The target is DNA-directed RNA polymerase subunit delta from Spiroplasma.

Target sequence: MQNETLIEIAYSFLCKKEKSSFNEIWTHVKKQCNISKENEEKFAGELYTGMILNANFFLKNDKFWYKRSEVSLEEIKEQLTRVEIPSNKEDE

Starting nanobody, numbered sequentially along the chain: QVQLQESGGGLVEAGGSLRLSCLGSGLIFDGSAIGWFRQAPGKEREFVASIGLISGSTNYADSVKGRFTISRDNAKNTVYLQMSSLKPEDTAVYYCAGVDRSYNIVWGQGTQVTVSS

Predicted complex (target, then binder):
């Protein structure tokens, strides 16, 4: 079989766990792809933003990544509608 | 501030082709990705494709593999979605999406694609 993309490798790793930090996922992806030190920052950033956009990943408030299929609909809706802090809001 | 503007939508016959464009500004180009999503009436927004802006690495939803191609032109800050072999079920509003410096998803306004039978 041909080599997997960074996202595919990251997802396969996450599927073996309940949850994972980005650093754990990145360490695995880096090893699997033999990513050189000079390319690490570029590919780590690309992977992170790609995970944010991918429908199979979900970042919870505890800073761990979960499989989106295992996250409650309530948490998904809360993250998708992130509340911006009102600039003129005063303490009540 | 990340800002995204889609263009290129329209009406096309089944089997036809269409190229969508997403013009981005304020993106984190040092390791950023851009995606295309779509939303048909009465359905949830779904992932279509994404591209890494550094590597050019692509990912596709199974429903579009072999028919859609995502590409980029970093000099123009533009990402393209080339759609071929279009089907009526591809009818949707297509959104491009990026990620801002706070790691929030930023959506464009969307462009309508309608595929007639």
């Amino acid at each position: 079989m041909q080599n997997e993309t960074l996202i595919e490798i990251a997802y396969s790793f996450l599927c073996k766990k309940e949850k994972s930090s980005f650093n754990e996922i990145w360490t695995h992806v880096k090893k699997q792809c033999n990513i050189s030190k000079e390319n690490e920052e570029k590919f780590a950033g690309e992977l992170y933003t790609g995970m944010i956009l991918n429908a199979n990943f979900f970042l919870k408030n505890d800073k761990f990544w979960y499989k989106r299929s295992e996250v409650s609909l309530e948490e998904i809706k809360e993250q998708l509608t992130r509340v911006e802090i009102p600039s003129n809001k005063e303490d009540e | 501030q990340v800002q995204l503007q889609e263009s290129g939508g329209g009406l096309v016959e089944a089997g036809g082709s269409l190229r969508l464009s997403c013009l981005g500004s304020g993106l984190i180009f040092d390791g950023s990705a851009i995606g295309w999503f779509r939303q048909a009436p009465g359905k949830e927004r779904e992932f279509v494709a994404s591209i890494g802006l550094i590597s050019g690495s692509t990912n596709y939803a199974d429903s579009v593999k072999g028919r859609f191609t995502i590409s980029r032109d970093n000099a123009k800050n533009t990402v393209y979605l080339q759609m071929s072999s279009l089907k009526p079920e591809d009818t949707a509003v297509y959104y491009c999406a990026g990620v801002d410096r706070s790691y929030n998803i930023v959506w464009g306004q969307g462009t309508q694609v309608t595929v007639s039978s």

All structures here are computed, and each effect on binding comes from a calculated interface score rather than a measurement.

## Position 58

Binder T58, in CDR2, only grazes target T5. What does T to A at position 58 do?

The modelled interface improves, and this mutant becomes the current lead. Alanine has the same marginal contact with target T5, so the contacts do not explain the gain.

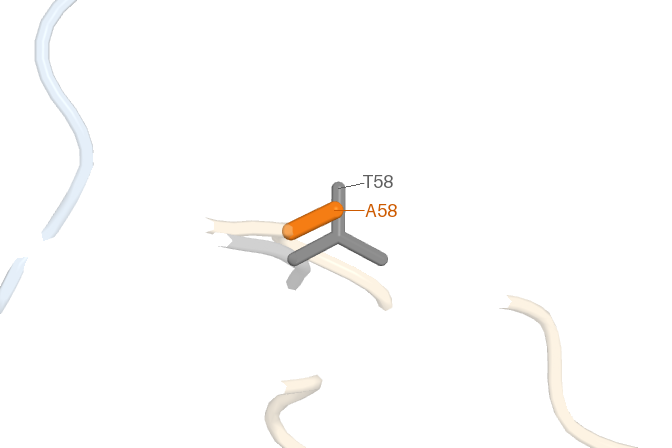
T to A at position 58, with the old side chain gray and the new one orange; target residues, blue in close-ups, are too distant to appear. Each close-up shows one of several predicted models, with close polar atoms joined by dashes; the description keeps to bonds found in a majority of the models.

## Positions 31 and 54

Binder G31, in CDR1, shares a backbone-to-backbone hydrogen bond with target E46. Binder I54 rests against target K42 and F43, its backbone also bonding to E46. How does the design take G to P at position 31 with I to R at position 54?

The pair is predicted to be very damaging, and no reliable binding pose emerges. Proline may distort the loop, or arginine may repel target K42, but their effects cannot be separated.

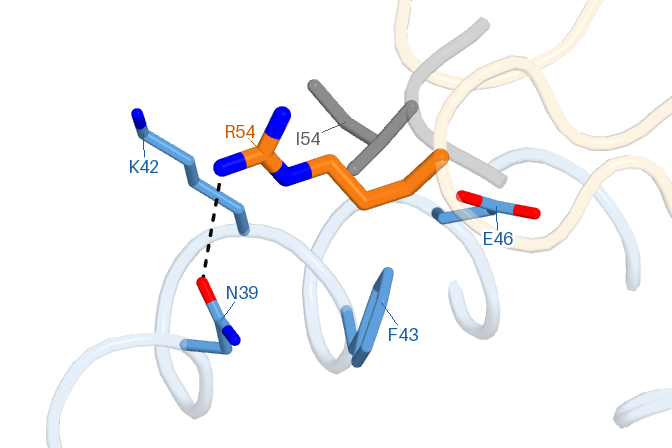
I to R at position 54, with target N39, K42, F43 and E46.

## Positions 53 and 103

The backbone of binder L53 hydrogen-bonds to target E46, while binder Y103, in CDR3, lies against target Y48 and I52. What follows from L to W at position 53 and Y to N at position 103?

This mutant is far inferior to the current lead by the score, and its placement is uncertain. Asparagine probably sacrifices the tyrosine ring's packing, although the bulky tryptophan could also be responsible.

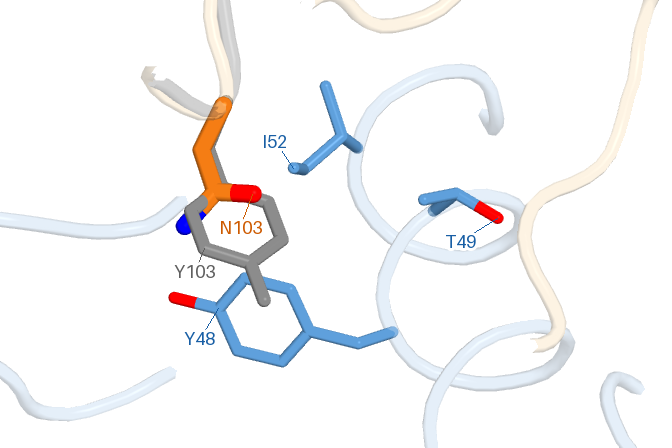
Y to N at position 103, overlaid on the earlier pose, with target Y48, T49 and I52.

## Position 55

Binder S55 hydrogen-bonds to target E46 through both backbone and side chain. What happens with S to Y at position 55?

The modelled interface deteriorates sharply, leaving no dependable pose. Tyrosine keeps a hydroxyl but carries it beyond a large ring, probably too far out to replace serine's bond.

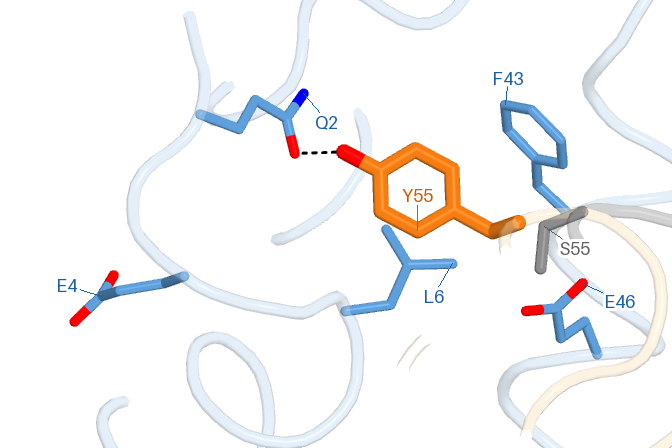
S to Y at position 55, with target Q2, E4, L6, F43 and E46.

## Positions 53 and 55

Binder L53 and S55 both hydrogen-bond to target E46. How does L to M at position 53 fare alongside S to F at position 55?

Together they are predicted to weaken binding greatly, and the new contacts cannot be established. Phenylalanine lacks a hydroxyl and again puts a ring at position 55, making it a plausible cause, though methionine may contribute.

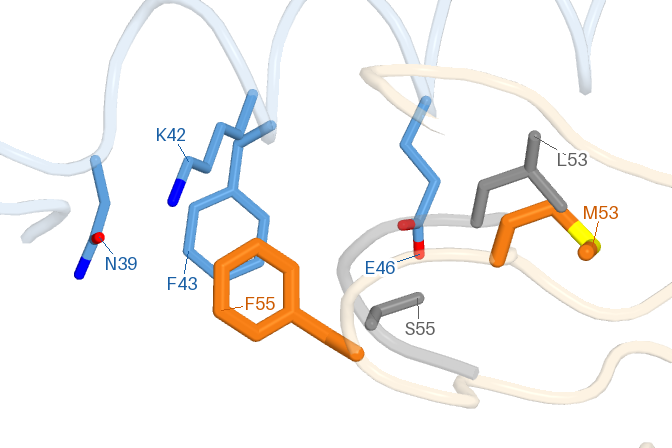
S to F at position 55 and L to M at position 53, with target N39, K42, F43 and E46.

## Position 105

Binder I105, in CDR3, sits against the hydrophobic target helix residues I52 and L53. Does I to L at position 105 matter?

It does: the mutant is inferior by the score. Leucine keeps target I52 but trades target L53 for V83, suggesting that isoleucine's branching fits this patch better.

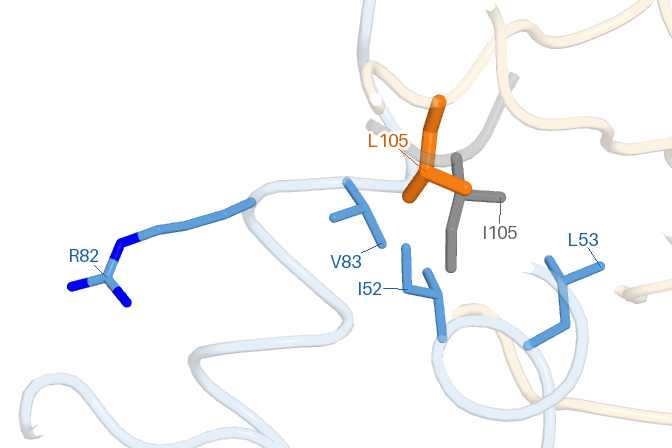
I to L at position 105, with target I52, L53, R82 and V83.

## Position 31

Binder G31 meets target E46 backbone to backbone. What comes of G to S at position 31?

The mutation is predicted to be tolerated, with about the same score, and the current lead stays. Serine only brushes target T49, the E46 bond disappears, and binder D30 loses its packing and salt bridge with target K42. The contacts do not explain why these losses cost so little.

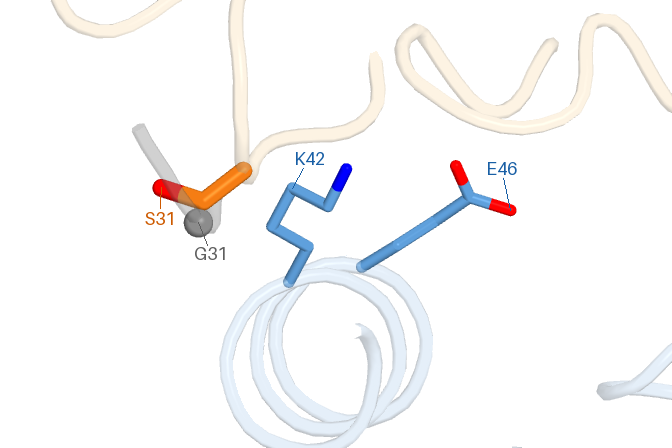
G to S at position 31, with target K42 and E46.

## Position 105 again

The current lead still has I105 against target I52 and L53. What about I to H at position 105?

The modelled interface deteriorates severely, and the binder cannot be placed reliably. A polar, flat ring probably suits these two aliphatic side chains poorly.

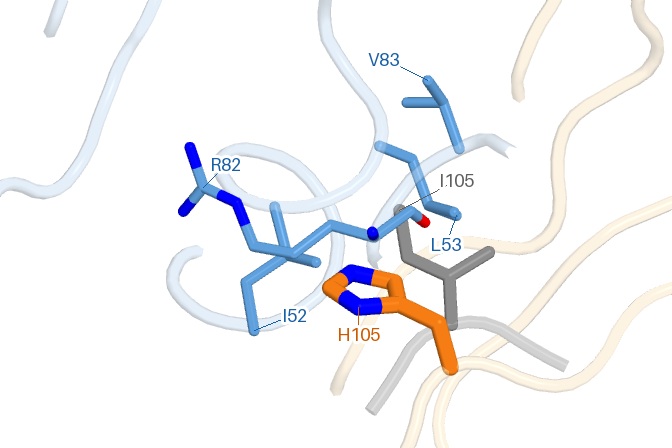
I to H at position 105, overlaid on the earlier pose, with target I52, L53, R82 and V83.

## Position 33

Binder A33, in CDR1, nestles against target T49 and hydrogen-bonds to it through the backbone. What is the effect of A to G at position 33?

It is predicted to be highly damaging, with no trustworthy pose. Losing the methyl group may remove close packing and loosen the backbone that makes the bond.

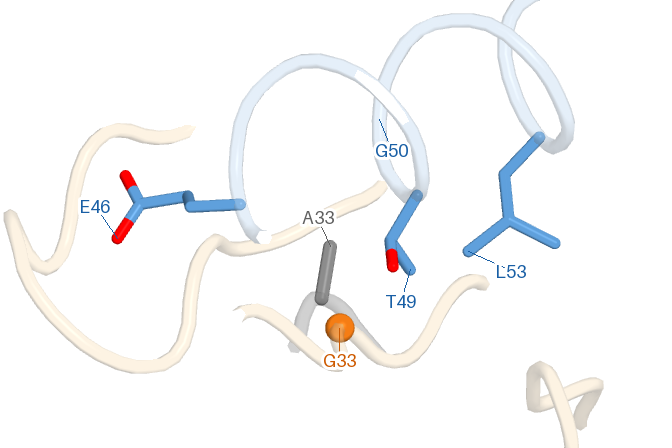
A to G at position 33, with target E46, T49, G50 and L53.

## Positions 35 and 53

Binder framework residue G35 scarcely reaches target L53, while the binder's own L53 makes a backbone bond to target E46. How do G to R at position 35 and L to Y at position 53 perform?

By the score, the mutant is far inferior, and its pose is unresolved. Arginine may force bulk and charge against a hydrophobic patch, but tyrosine's share is unknown.

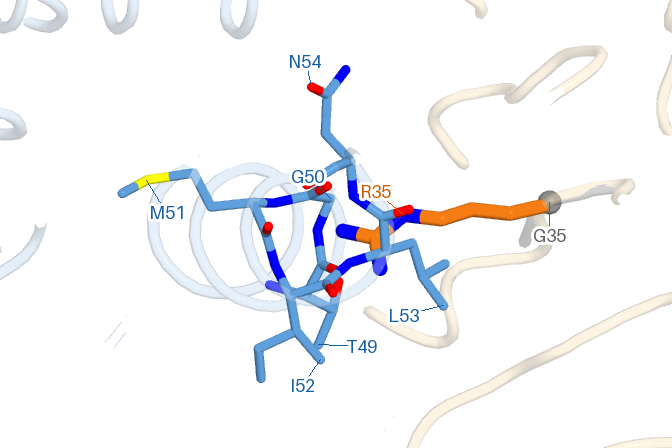
G to R at position 35, overlaid on the earlier pose, with target residues T49 through N54.

## Positions 31 and 35

Binder G31 bonds to the backbone of target E46, and binder G35 skims target L53. What results from G to D at position 31 plus G to L at position 35?

Binding is predicted to weaken greatly, and no convincing arrangement appears. Aspartate could repel target E46, or leucine could crowd the interface.

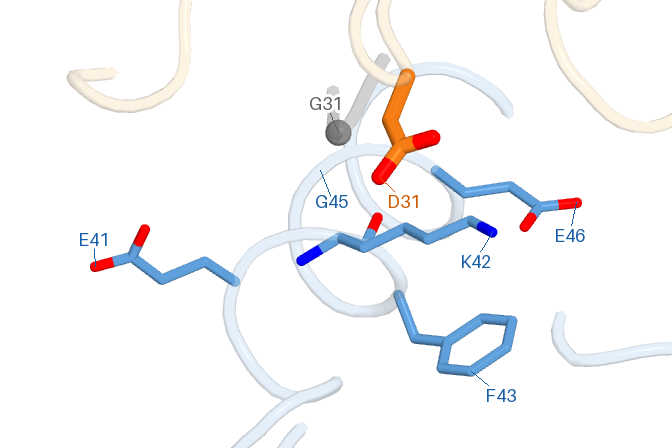
G to D at position 31, with target E41, K42, F43, G45 and E46.

## Positions 54 and 55

Binder I54 contacts target K42 and F43, and both it and binder S55 hydrogen-bond to target E46. Where do I to S at position 54 and S to T at position 55 take the design?

The pair is predicted to be advantageous, and both mutations join A58 in the current lead. S54 retains isoleucine's partners, while T55 keeps serine's hydrogen bonds and adds packing against target F43 and E46. Threonine's extra methyl may explain the gain, though neither mutation is tested alone.

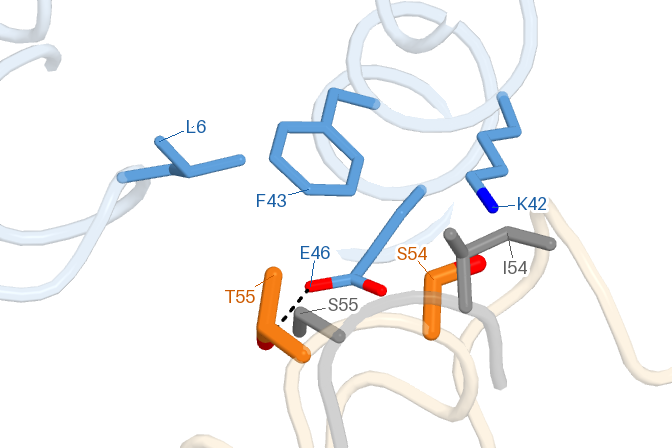
S to T at position 55 and I to S at position 54, with target L6, K42, F43 and E46.

## Position 33 again

In the current lead, the backbone of A33 hydrogen-bonds to target T49. What does A to H at position 33 bring?

The modelled interface deteriorates greatly. Yet histidine keeps that bond, adds hydrogen bonds to the backbone of target E46 and G50, and presses against E46, T49 and G50. These contacts do not explain the loss; perhaps squeezing in a polar ring costs more than they return.

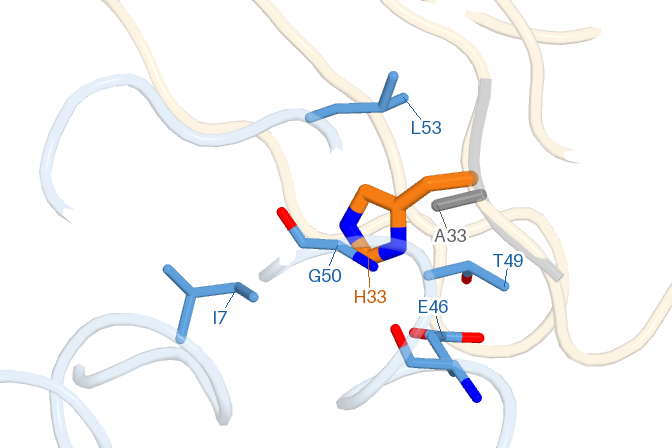
A to H at position 33, with target I7, E46, T49, G50 and L53.

## Position 55 again

Binder T55 touches target F43 and E46 and hydrogen-bonds to the latter. How does T to H at position 55 compare?

It is far inferior by the score, with no credible pose. Although histidine can form hydrogen bonds, it fares like tyrosine and phenylalanine, suggesting that this site needs a compact side chain.

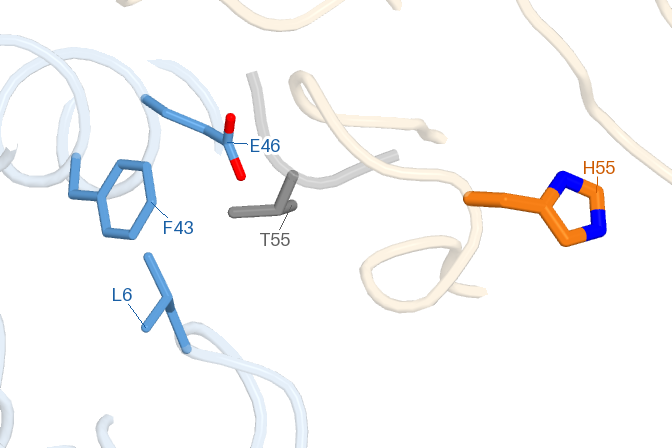
T to H at position 55, overlaid on the earlier pose, with target L6, F43 and E46.

## Positions 31 and 99

Binder G31 holds the backbone of target E46, and binder V99, in CDR3, contacts target T49, I52 and L53. What happens after G to N at position 31 and V to L at position 99?

The combination is predicted to be severely damaging, and the binder's placement becomes unclear. Leucine may overfill valine's space, or asparagine may disturb CDR1.

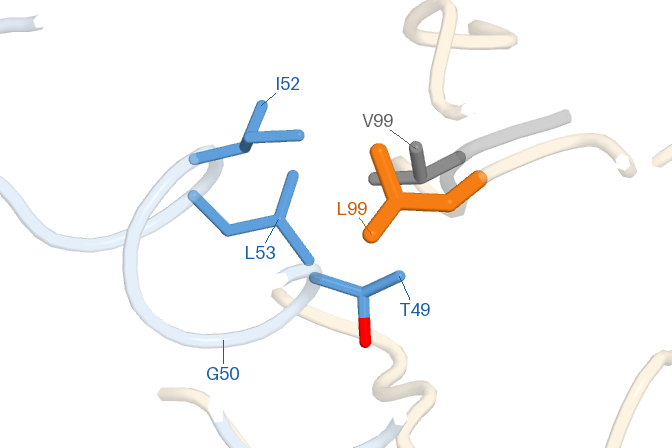
V to L at position 99, overlaid on the earlier pose, with target T49, G50, I52 and L53.

## Positions 33 and 58

Binder A33 makes a backbone bond to target T49, while binder A58 just reaches target T5. What do A to Y at position 33 and A to F at position 58 yield?

They are predicted to weaken binding sharply, leaving the pose in doubt. Crowding at position 33 would agree with the histidine result there, although phenylalanine may also matter.

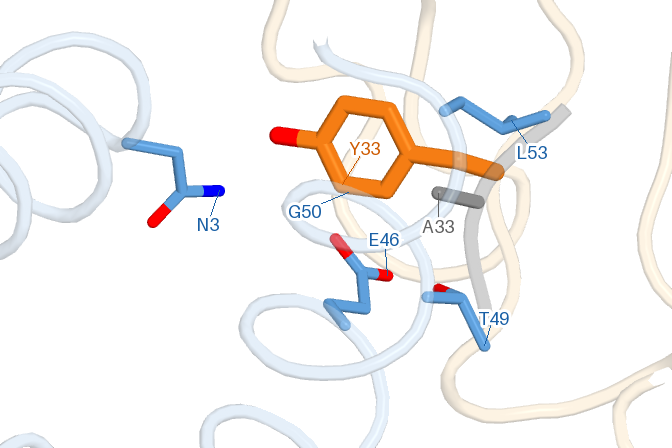
A to Y at position 33, with target N3, E46, T49, G50 and L53.

## Position 57

Binder S57, in CDR2, leans against target T5. How does S to D at position 57 turn out?

The mutant is superior by the score and becomes the current lead. Aspartate keeps the T5 contact and gains a hydrogen bond to the backbone of target L6. That bond, near the start of a helix where negative charge is often favorable, may outweigh repulsion from nearby target E46.

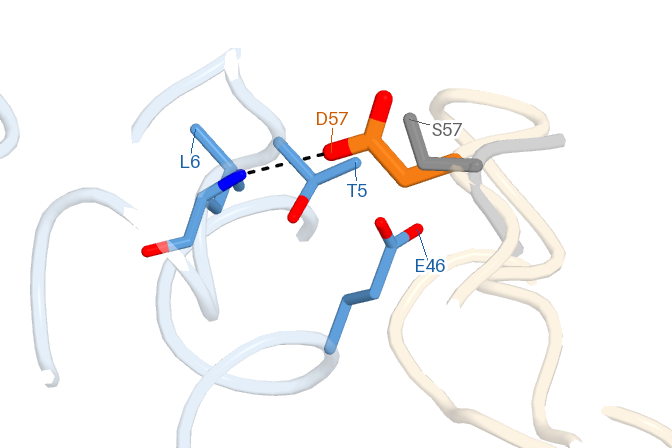
S to D at position 57, with target T5, L6 and E46.

## What the predictions favor

The best design is far superior to the start by the score and has a confidently predicted interface. It combines I to S at position 54, S to T at position 55, S to D at position 57 and T to A at position 58, all in CDR2.

Final sequence: QVQLQESGGGLVEAGGSLRLSCLGSGLIFDGSAIGWFRQAPGKEREFVASIGLSTGDANYADSVKGRFTISRDNAKNTVYLQMSSLKPEDTAVYYCAGVDRSYNIVWGQGTQVTVSS

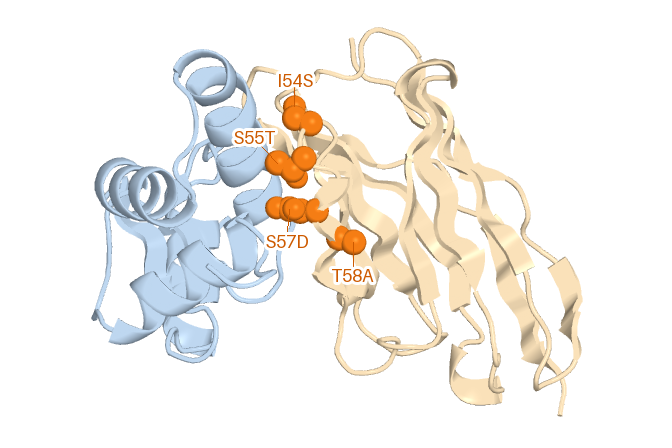
The final complex, with the target pale blue, the binder pale orange and side chains that differ from the start as orange spheres.

The predictions favor a binder that surrounds target E46 with hydrogen bonds, from the backbone at positions 31, 53, 54 and 55 and from a small hydroxyl-bearing side chain at 55. Threonine there, paired with serine at 54, does best. Nearby, binder D57 and N59 engage target T5 through I7, and alanine is preferred at 58.

They also favor closely fitted hydrophobic packing. Binder V99, Y103 and I105 cover the target patch of Y48, T49, I52 and L53, while framework F37 and F47 meet target L53 and A55, respectively. Isoleucine is preferred at binder position 105, and alanine at 33, beside target T49.

The binder changes to avoid are rings at 33 or 55, glycine at 33, and leucine or histidine at 105. Position 31 tolerates serine without benefit. Mutations at 35, 53, 99 and 103 appear only in pairs predicted to be damaging, so keeping those residues is prudent, though their individual importance remains uncertain.